The target is an NADPH-dependent FMN reductase-like domain-containing protein from Faecalibacillus.

Target sequence: MIIKSTKKLLHINGDHYNEKKTTMKIYKQLKLEIKKRYYLEEIFIDDSYLNFINNCIGCKTCFKTGNCIYDNKDGIIEIKNKLLGADIIVISTPIFIDNISGNLKTLFDRLSYWFHTMPLKGKKCILIISTYRTGINEVSNYLYKICSYLGLEVVGLITSDYKTTKNVLCNEIDISLDYLETGLLKKCTNVAYSDYIYNLYDKLYKDMLKNNLITFELAYWCKLHQ

Starting nanobody, numbered sequentially along the chain: EVQLVESGGGLVQPGRSLTLSCAASGSYYVGYPMGWYRQAPGKQRELVAAILLNRADYADSVKGRFTISRDNAKNSIYLQMNSLRPEDTALYYCARIEYRYSNKVYWGQGTQVTVSS

The predicted pose of the binder on its target:
Amino acid sequence: MIIKSTKKLLHINGDHYNEKKTTMKIYKQLKLEIKKRYYLEEIFIDDSYLNFINNCIGCKTCFKTGNCIYDNKDGIIEIKNKLLGADIIVISTPIFIDNISGNLKTLFDRLSYWFHTMPLKGKKCILIISTYRTGINEVSNYLYKICSYLGLEVVGLITSDYKTTKNVLCNEIDISLDYLETGLLKKCTNVAYSDYIYNLYDKLYKDMLKNNLITFELAYWCKLHQ
Amino acid sequence: EVQLVESGGGLVQPGRSLTLSCAASGSYYVGYPMGWYRQAPGKQRELVAAILLNRADYADSVKGRFTISRDNAKNSIYLQMNSLRPEDTALYYCARIEYRYSNKVYWGQGTQVTVSS
Repeated sequence: MIIKSTKKLLHINGDHYNEKKTTMKIYKQLKLEIKKRYYLEEIFIDDSYLNFINNCIGCKTCFKTGNCIYDNKDGIIEIKNKLLGADIIVISTPIFIDNISGNLKTLFDRLSYWFHTMPLKGKKCILIISTYRTGINEVSNYLYKICSYLGLEVVGLITSDYKTTKNVLCNEIDISLDYLETGLLKKCTNVAYSDYIYNLYDKLYKDMLKNNLITFELAYWCKLHQ
Repeated sequence: EVQLVESGGGLVQPGRSLTLSCAASGSYYVGYPMGWYRQAPGKQRELVAAILLNRADYADSVKGRFTISRDNAKNSIYLQMNSLRPEDTALYYCARIEYRYSNKVYWGQGTQVTVSS
């Protein structure tokens, strides 16, 4: 029996929404290739959501309680729920002043306590980065690192600048989908921050449990990762 | 402009292990595949293992015995070679593959692995 599985595909677009933008053109091409392998339920977060979340103020309340003081005052809860429900996450950004878009940076700042709890651990992630001339290497390295902190498995990196040909994009898409299709977490001894951080907190929480230290973070970790 | 420096080769008995290291000069970039190739005398250079992002792939002849890994902070890759056999004897090359604007492979100088009793 040949039945394609259904996947929830979340596209988080840090660029201004416009069908003519390179980020959207690449996403559409990627989506067509993913559809050959899976039925897709598409979920979108674009600048209509991202531009209205509040900046993190550094109060650290979320590390103590599991909630941000702004969670009920802007749209972040809907964004968090979409992230948690996704099977595949595509993050696209232009390069603005040698970095990711400001609205994506705000989102990542507001998710910083997830670096400790890792509710996205193991979810597949594909990165789309577009610029005219420069910054691809630096922004790619940065975004890969941030996604690794969140526990995401980055299976694709698709980049575009003024020299990028259709053949290059097709090759990067093909490589990404080959990795996506295996579905296997890479058995790897490299120092990926997500694996290091996960093992650190797993050990910490097991030690806390052995010593009967009950905290919100321990309860959340045990509920989500065990 | 990118320089790749291999180390860790040597003479070992069959069944033993070696770890090869390759340090890359220049800026780290997560998007370039890196890998290990080997060339035995009289044979063509063949891919042994490759790594890109979180994915590692292996030649059938080494699956289950060899493991490639990457340390992003040190801009380095490694090849753990277990259960070595005489047929693993070869000059081992570190490689970085650039395919975006050219099909160019940057090679290291190679490190010799000799497996004999």

All effects on binding are estimated from computed structures, and none has been tested by experiment.

## Step 1: Y29F

Y29F removes the hydroxyl from a binder CDR1 tyrosine that rests against target N137, S140 and L157. Predicted binding is essentially unchanged, and the starting design remains the incumbent. F29 keeps these contacts and adds target I136, suggesting that the ring alone suffices in this background.

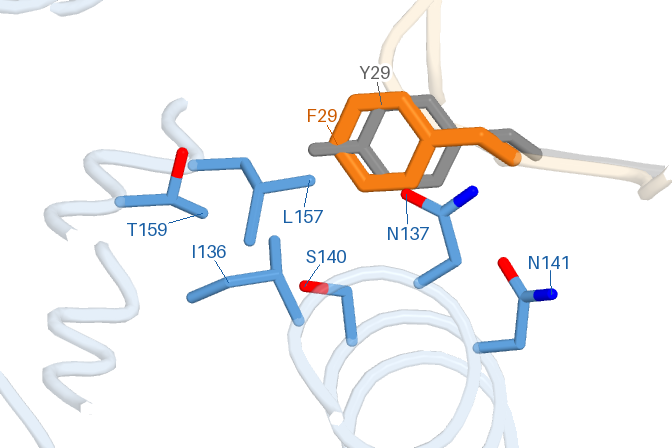
Y29F, with the old side chain in gray, the new one in orange, and target residues including I136, N137, S140 and L157 in blue. Dashes in these pictures mark polar contacts in a single prediction; the discussion ignores those that don't recur across predictions.

## Step 2: R100L

R100L replaces a CDR3 arginine that hydrogen-bonds to target T159 and T164, touches V168 and forms a salt bridge with E172. Predicted affinity decreases sharply, and the mutation is dropped. The variant cannot be placed reliably on the target, probably because leucine lacks arginine's reach and polar tip.

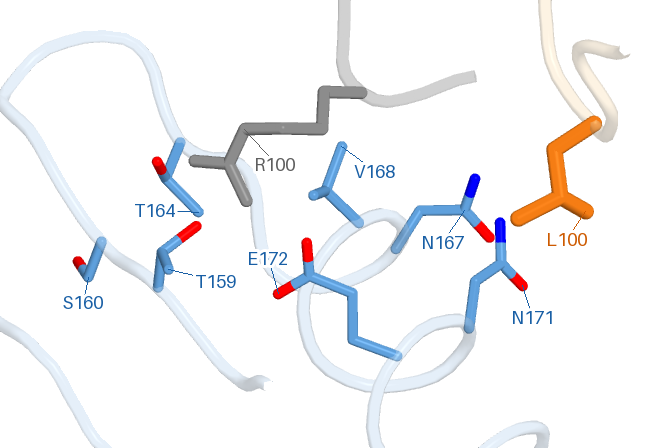
R100L overlaid on the earlier pose, near target T159, T164, V168 and E172.

## Step 3: Y28F and Y101L

Y28F alters a CDR1 residue that touches target N141 and hydrogen-bonds to it through the backbone, while Y101L replaces a CDR3 ring lying against target K163. The pair scores about level with the incumbent and is not kept.

In a shifted pose, F28 preserves both interactions, which evidently need no hydroxyl, and L101 has no stable partner. Binder Y99 gains a hydrogen bond to target E172 but leaves I175.

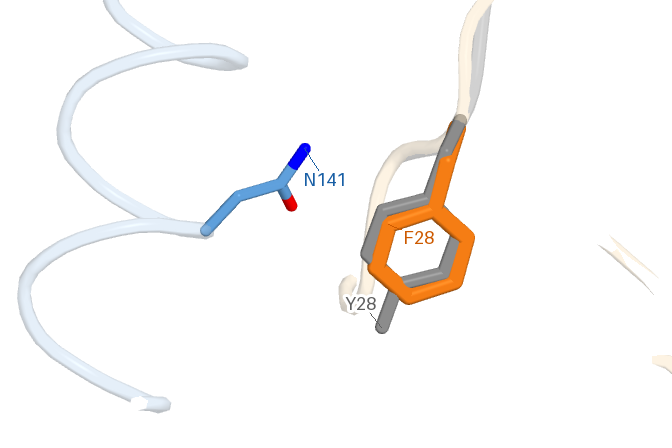
Y28F beside target N141, with the old binder overlaid on the new pose.

## Step 4: V30E

V30E puts a charge in CDR1, where valine sits against target S140 and Y144 and its backbone hydrogen-bonds to N141. The variant is predicted to bind far worse, so V30 stays. No dependable pose emerges. A likely reason is the cost of burying a longer, charged side chain where a compact nonpolar one fits.

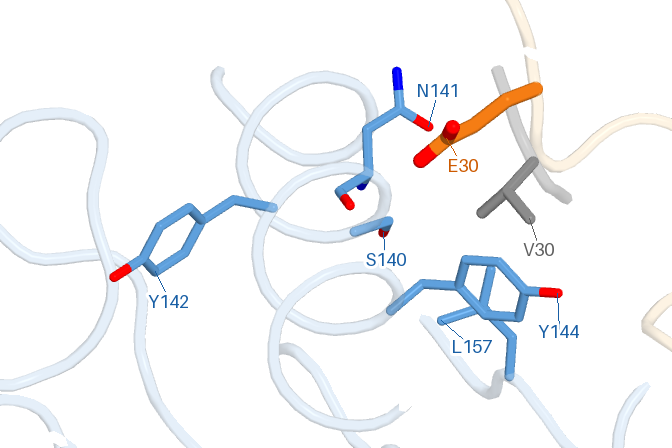
V30E overlaid on the earlier pose, near target S140, N141 and Y144.

## Step 5: V30L and R100M

V30L enlarges the side chain next to target S140 and Y144, and R100M removes the charged group engaging target T159, T164 and E172. Predicted binding is greatly reduced, and neither mutation is kept. The binder's placement becomes uncertain. Losing arginine could explain this, as in step 2, so the effect of L30 remains unknown.

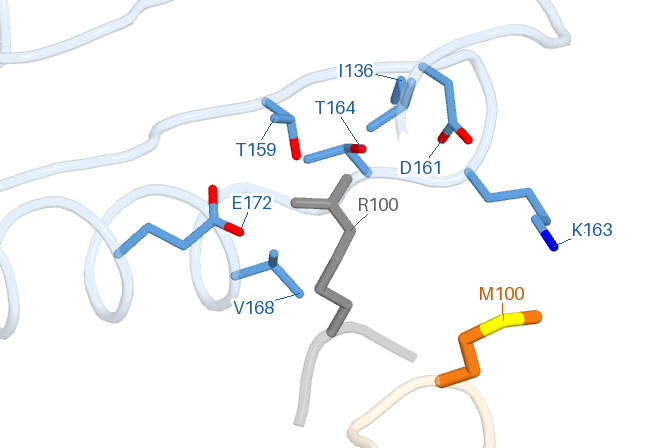
R100M overlaid on the earlier pose, near target T159, T164 and E172.

## Step 6: Y29V

Y29V swaps the ring lying on target N137, S140 and L157 for a small branched side chain. It scores below the incumbent and is discarded. The modeled complex is too uncertain to assign contacts, but valine probably covers too little of a surface that both tyrosine and phenylalanine span.

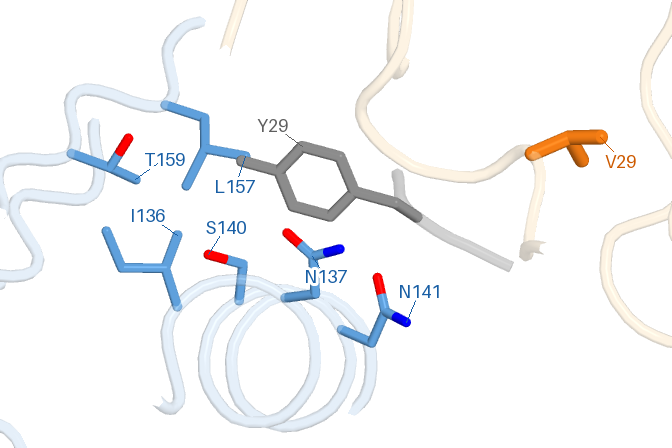
Y29V overlaid on the earlier pose, near target N137, S140 and L157.

## Step 7: Y99G and Y101L

In CDR3, Y99G deletes the side chain touching target E172 and I175, and Y101L replaces the ring beside target K163. Predicted affinity decreases steeply, leaving the incumbent in place. No credible binding arrangement is found. Since Y101L is tolerated in step 3, suspicion falls on Y99G, which may cost packing and loosen the loop, although it is not tested alone.

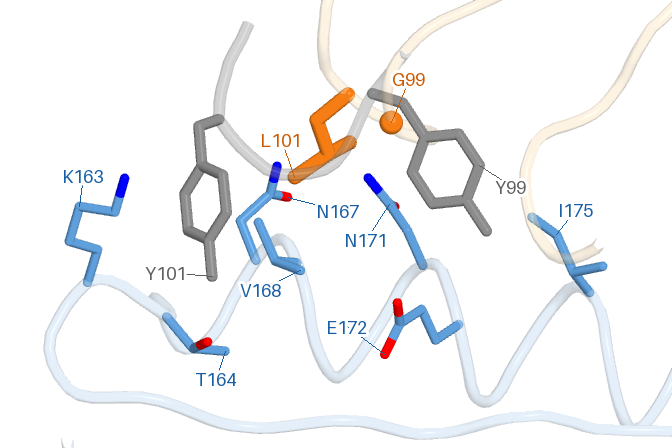
Y99G and Y101L overlaid on the earlier pose, near target K163, E172 and I175.

## Step 8: Y28F and L52Q

Y28F, at the contact with target N141, now accompanies L52Q, at a CDR2 position that only grazes target I175. This design is predicted to bind better and becomes the incumbent.

Both new residues keep the old contacts, but the pose moves. Binder R100 gains a hydrogen bond to target N137 and loses its salt bridge with E172, while binder Y101 reaches target D161. The gain may stem from this rearrangement, and neither mutation can be credited separately.

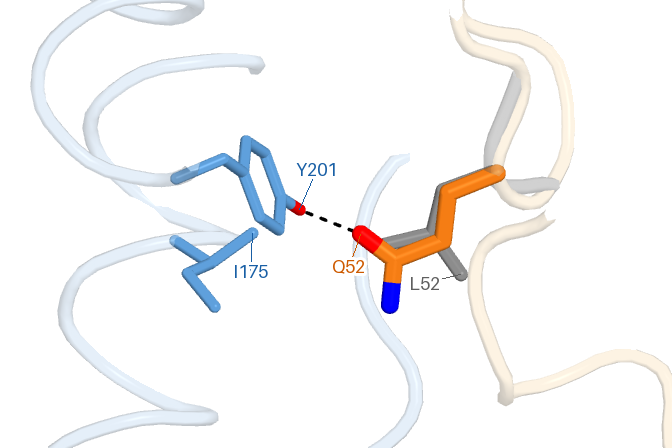
L52Q near target I175 and Y201, with the old binder overlaid on the new pose.

## Step 9: I97M

I97M changes a CDR3 residue with no persistent target contact. Predicted binding is improved, and the mutation is carried forward. M97 has no regular partner either, but the binder repositions so that its N54 touches target A192 and its R55 forms a salt bridge with target D178. The effect appears indirect, perhaps through the shape of CDR3.

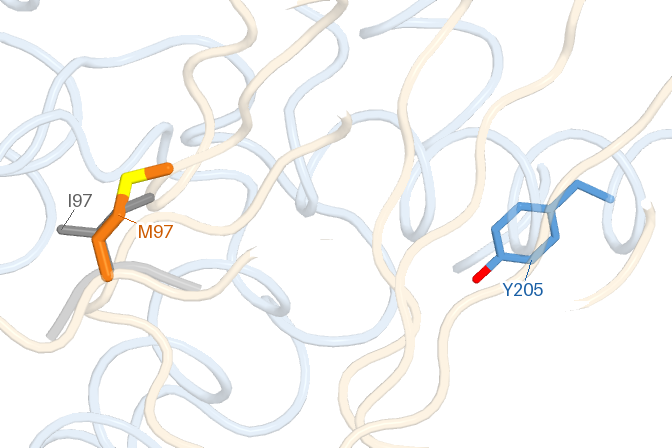
I97M, shown with target Y205.

## Step 10: Y29F

Y29F is applied to the updated incumbent, whose tyrosine still lies against target N137, S140 and L157. Here predicted affinity decreases, and Y29 is retained. F29 touches the same residues, so the contacts explain neither the loss nor the difference from step 1.

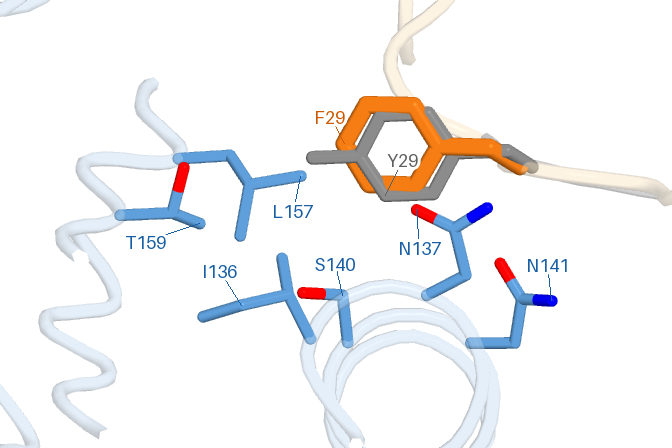
Y29F among target N137, S140 and L157.

## Step 11: N54D

N54D turns a CDR2 amide into a carboxylate. The asparagine hydrogen-bonds to target Y144 and the backbones of V154 and Y193, bonds through its own backbone to Y179, and touches E153 and A192. The variant scores above the incumbent and replaces it.

D54 keeps the bonds to target Y144 and the Y193 backbone, nestling against both residues and A192. Its other contacts disappear, as does the backbone bond from binder R55 to target Y179. A charged acceptor of similar size may make the remaining hydrogen bonds strong enough to outweigh these losses.

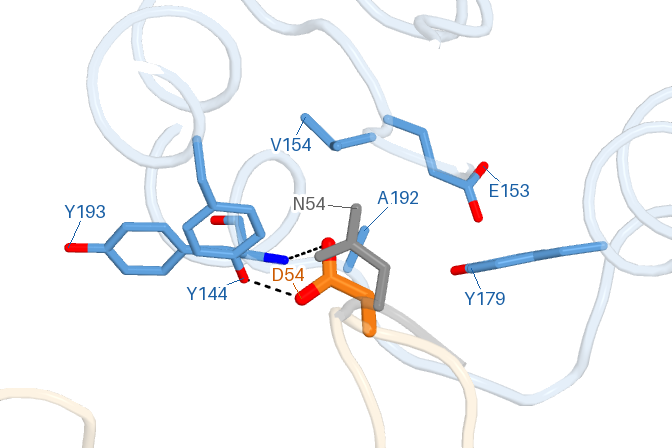
N54D among target Y144, V154, Y179, A192 and Y193.

## Step 12: Y101D

Y101D replaces a CDR3 tyrosine that now hydrogen-bonds to target D161 and leans on D161 and K163. Predicted binding is reduced, so the tyrosine stays. D101 merely brushes K163, while CDR2 contacts rearrange around binder D54 and A56. Lost ring contacts and repulsion from target D161 are plausible causes, and the latter would fit the earlier tolerance of neutral leucine.

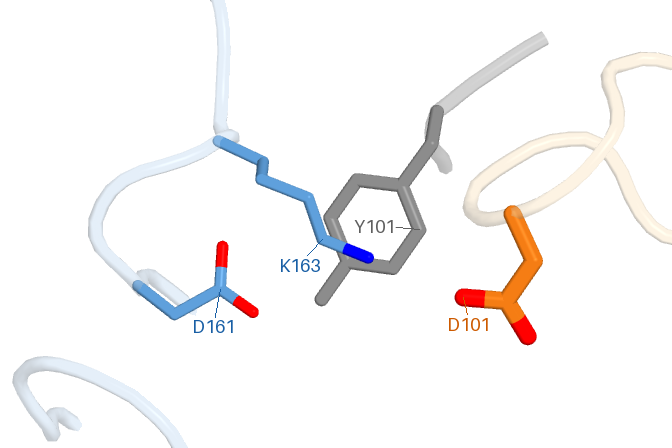
Y101D beside target D161 and K163.

## Step 13: D54W

D54W puts a bulky ring in place of the carboxylate bonded to target Y144 and the Y193 backbone. The result scores far below the incumbent and is set aside.

W54 touches target Y144 and V154 but makes neither hydrogen bond. The pose changes, returning binder R100 to target T159, T164 and V168 while binder F28, L53 and Y99 lose contacts. Tryptophan seems too large for this site and cannot replace aspartate as an acceptor.

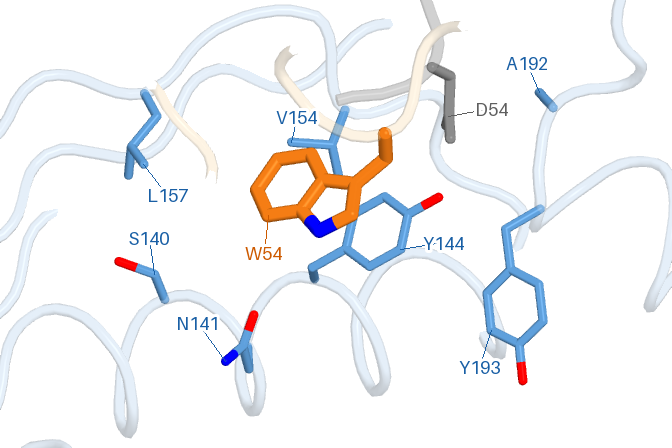
D54W among target Y144, V154, A192 and Y193.

## Step 14: D54S

D54S shortens and neutralizes the same side chain, which sits against target Y144, A192 and Y193. The design is predicted to bind worse, and D54 remains. Serine keeps the Y144 hydrogen bond, and the backbones of binder S54 and R55 bond to target Y179 again. It misses the Y193 backbone, however, suggesting that aspartate's reach and charge matter more.

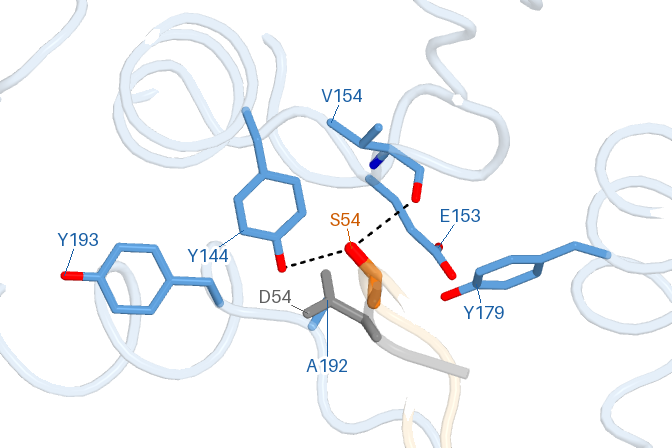
D54S among target Y144, Y179, A192 and Y193.

## Step 15: Y29F

With binder D54 in place, Y29F again removes the hydroxyl from the ring contacting target N137, S140 and L157. Predicted affinity decreases greatly, and the incumbent stands.

F29 preserves the local contacts, which leave the loss unexplained. Elsewhere, binder D54 trades packing against target Y193 for contacts with E153 and V154, and binder Y99 leaves target V168. The hydroxyl's value appears to depend on the rest of the binder.

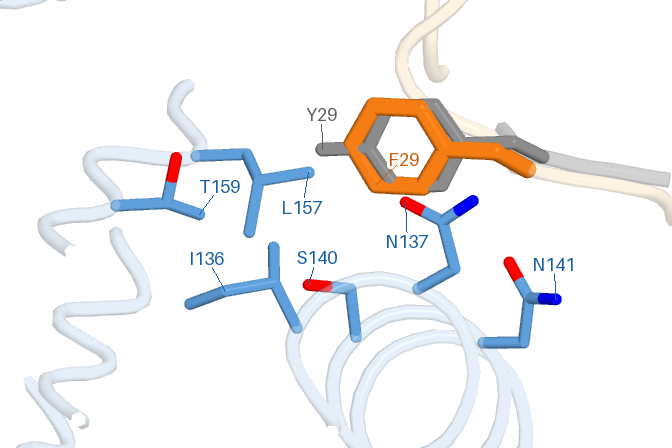
Y29F with target I136, N137, S140 and L157.

## The resulting design

The best design carries Y28F, L52Q, N54D and I97M. It is predicted to bind far better than the start, with a confidently modeled interface.

Final sequence: EVQLVESGGGLVQPGRSLTLSCAASGSFYVGYPMGWYRQAPGKQRELVAAIQLDRADYADSVKGRFTISRDNAKNSIYLQMNSLRPEDTALYYCARMEYRYSNKVYWGQGTQVTVSS

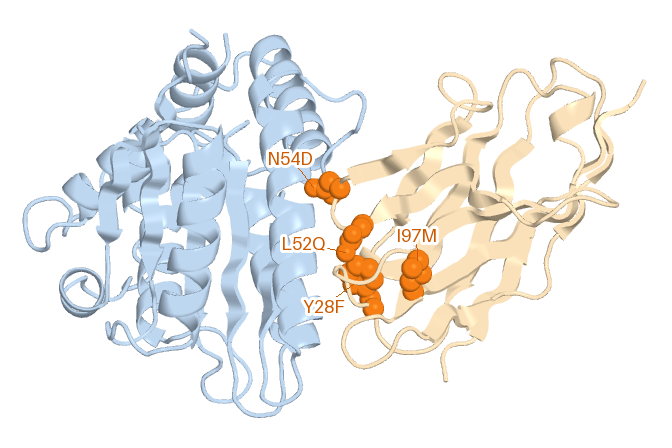
The final complex, with the target in pale blue, the binder in pale orange and the mutated side chains as orange spheres.

In CDR1, the predictions favor tyrosine at binder position 29, over target N137, S140 and L157, and compact valine at 30, against target Y144. The backbones of binder F28 and V30 hold target N141. In CDR2, they favor aspartate at 54, bonded to target Y144 and the Y193 backbone. Flanking it, and never varied, binder L53 covers target Y144, G156 and L157, and binder R55 pairs with target D178.

In CDR3, the favored design has Y99 against target V168 and E172, the long polar R100 bonded to target N137, and Y101 beside target D161 and K163. Binder M97 seems to help indirectly, while F28 and Q52 are supported only as a pair.

The predictions disfavor removing the ring at binder position 29 or, in the improved designs, its hydroxyl. They also argue against acidic residues at 30 or 101, tryptophan or serine at 54, nonpolar replacements at 100 and probably glycine at 99.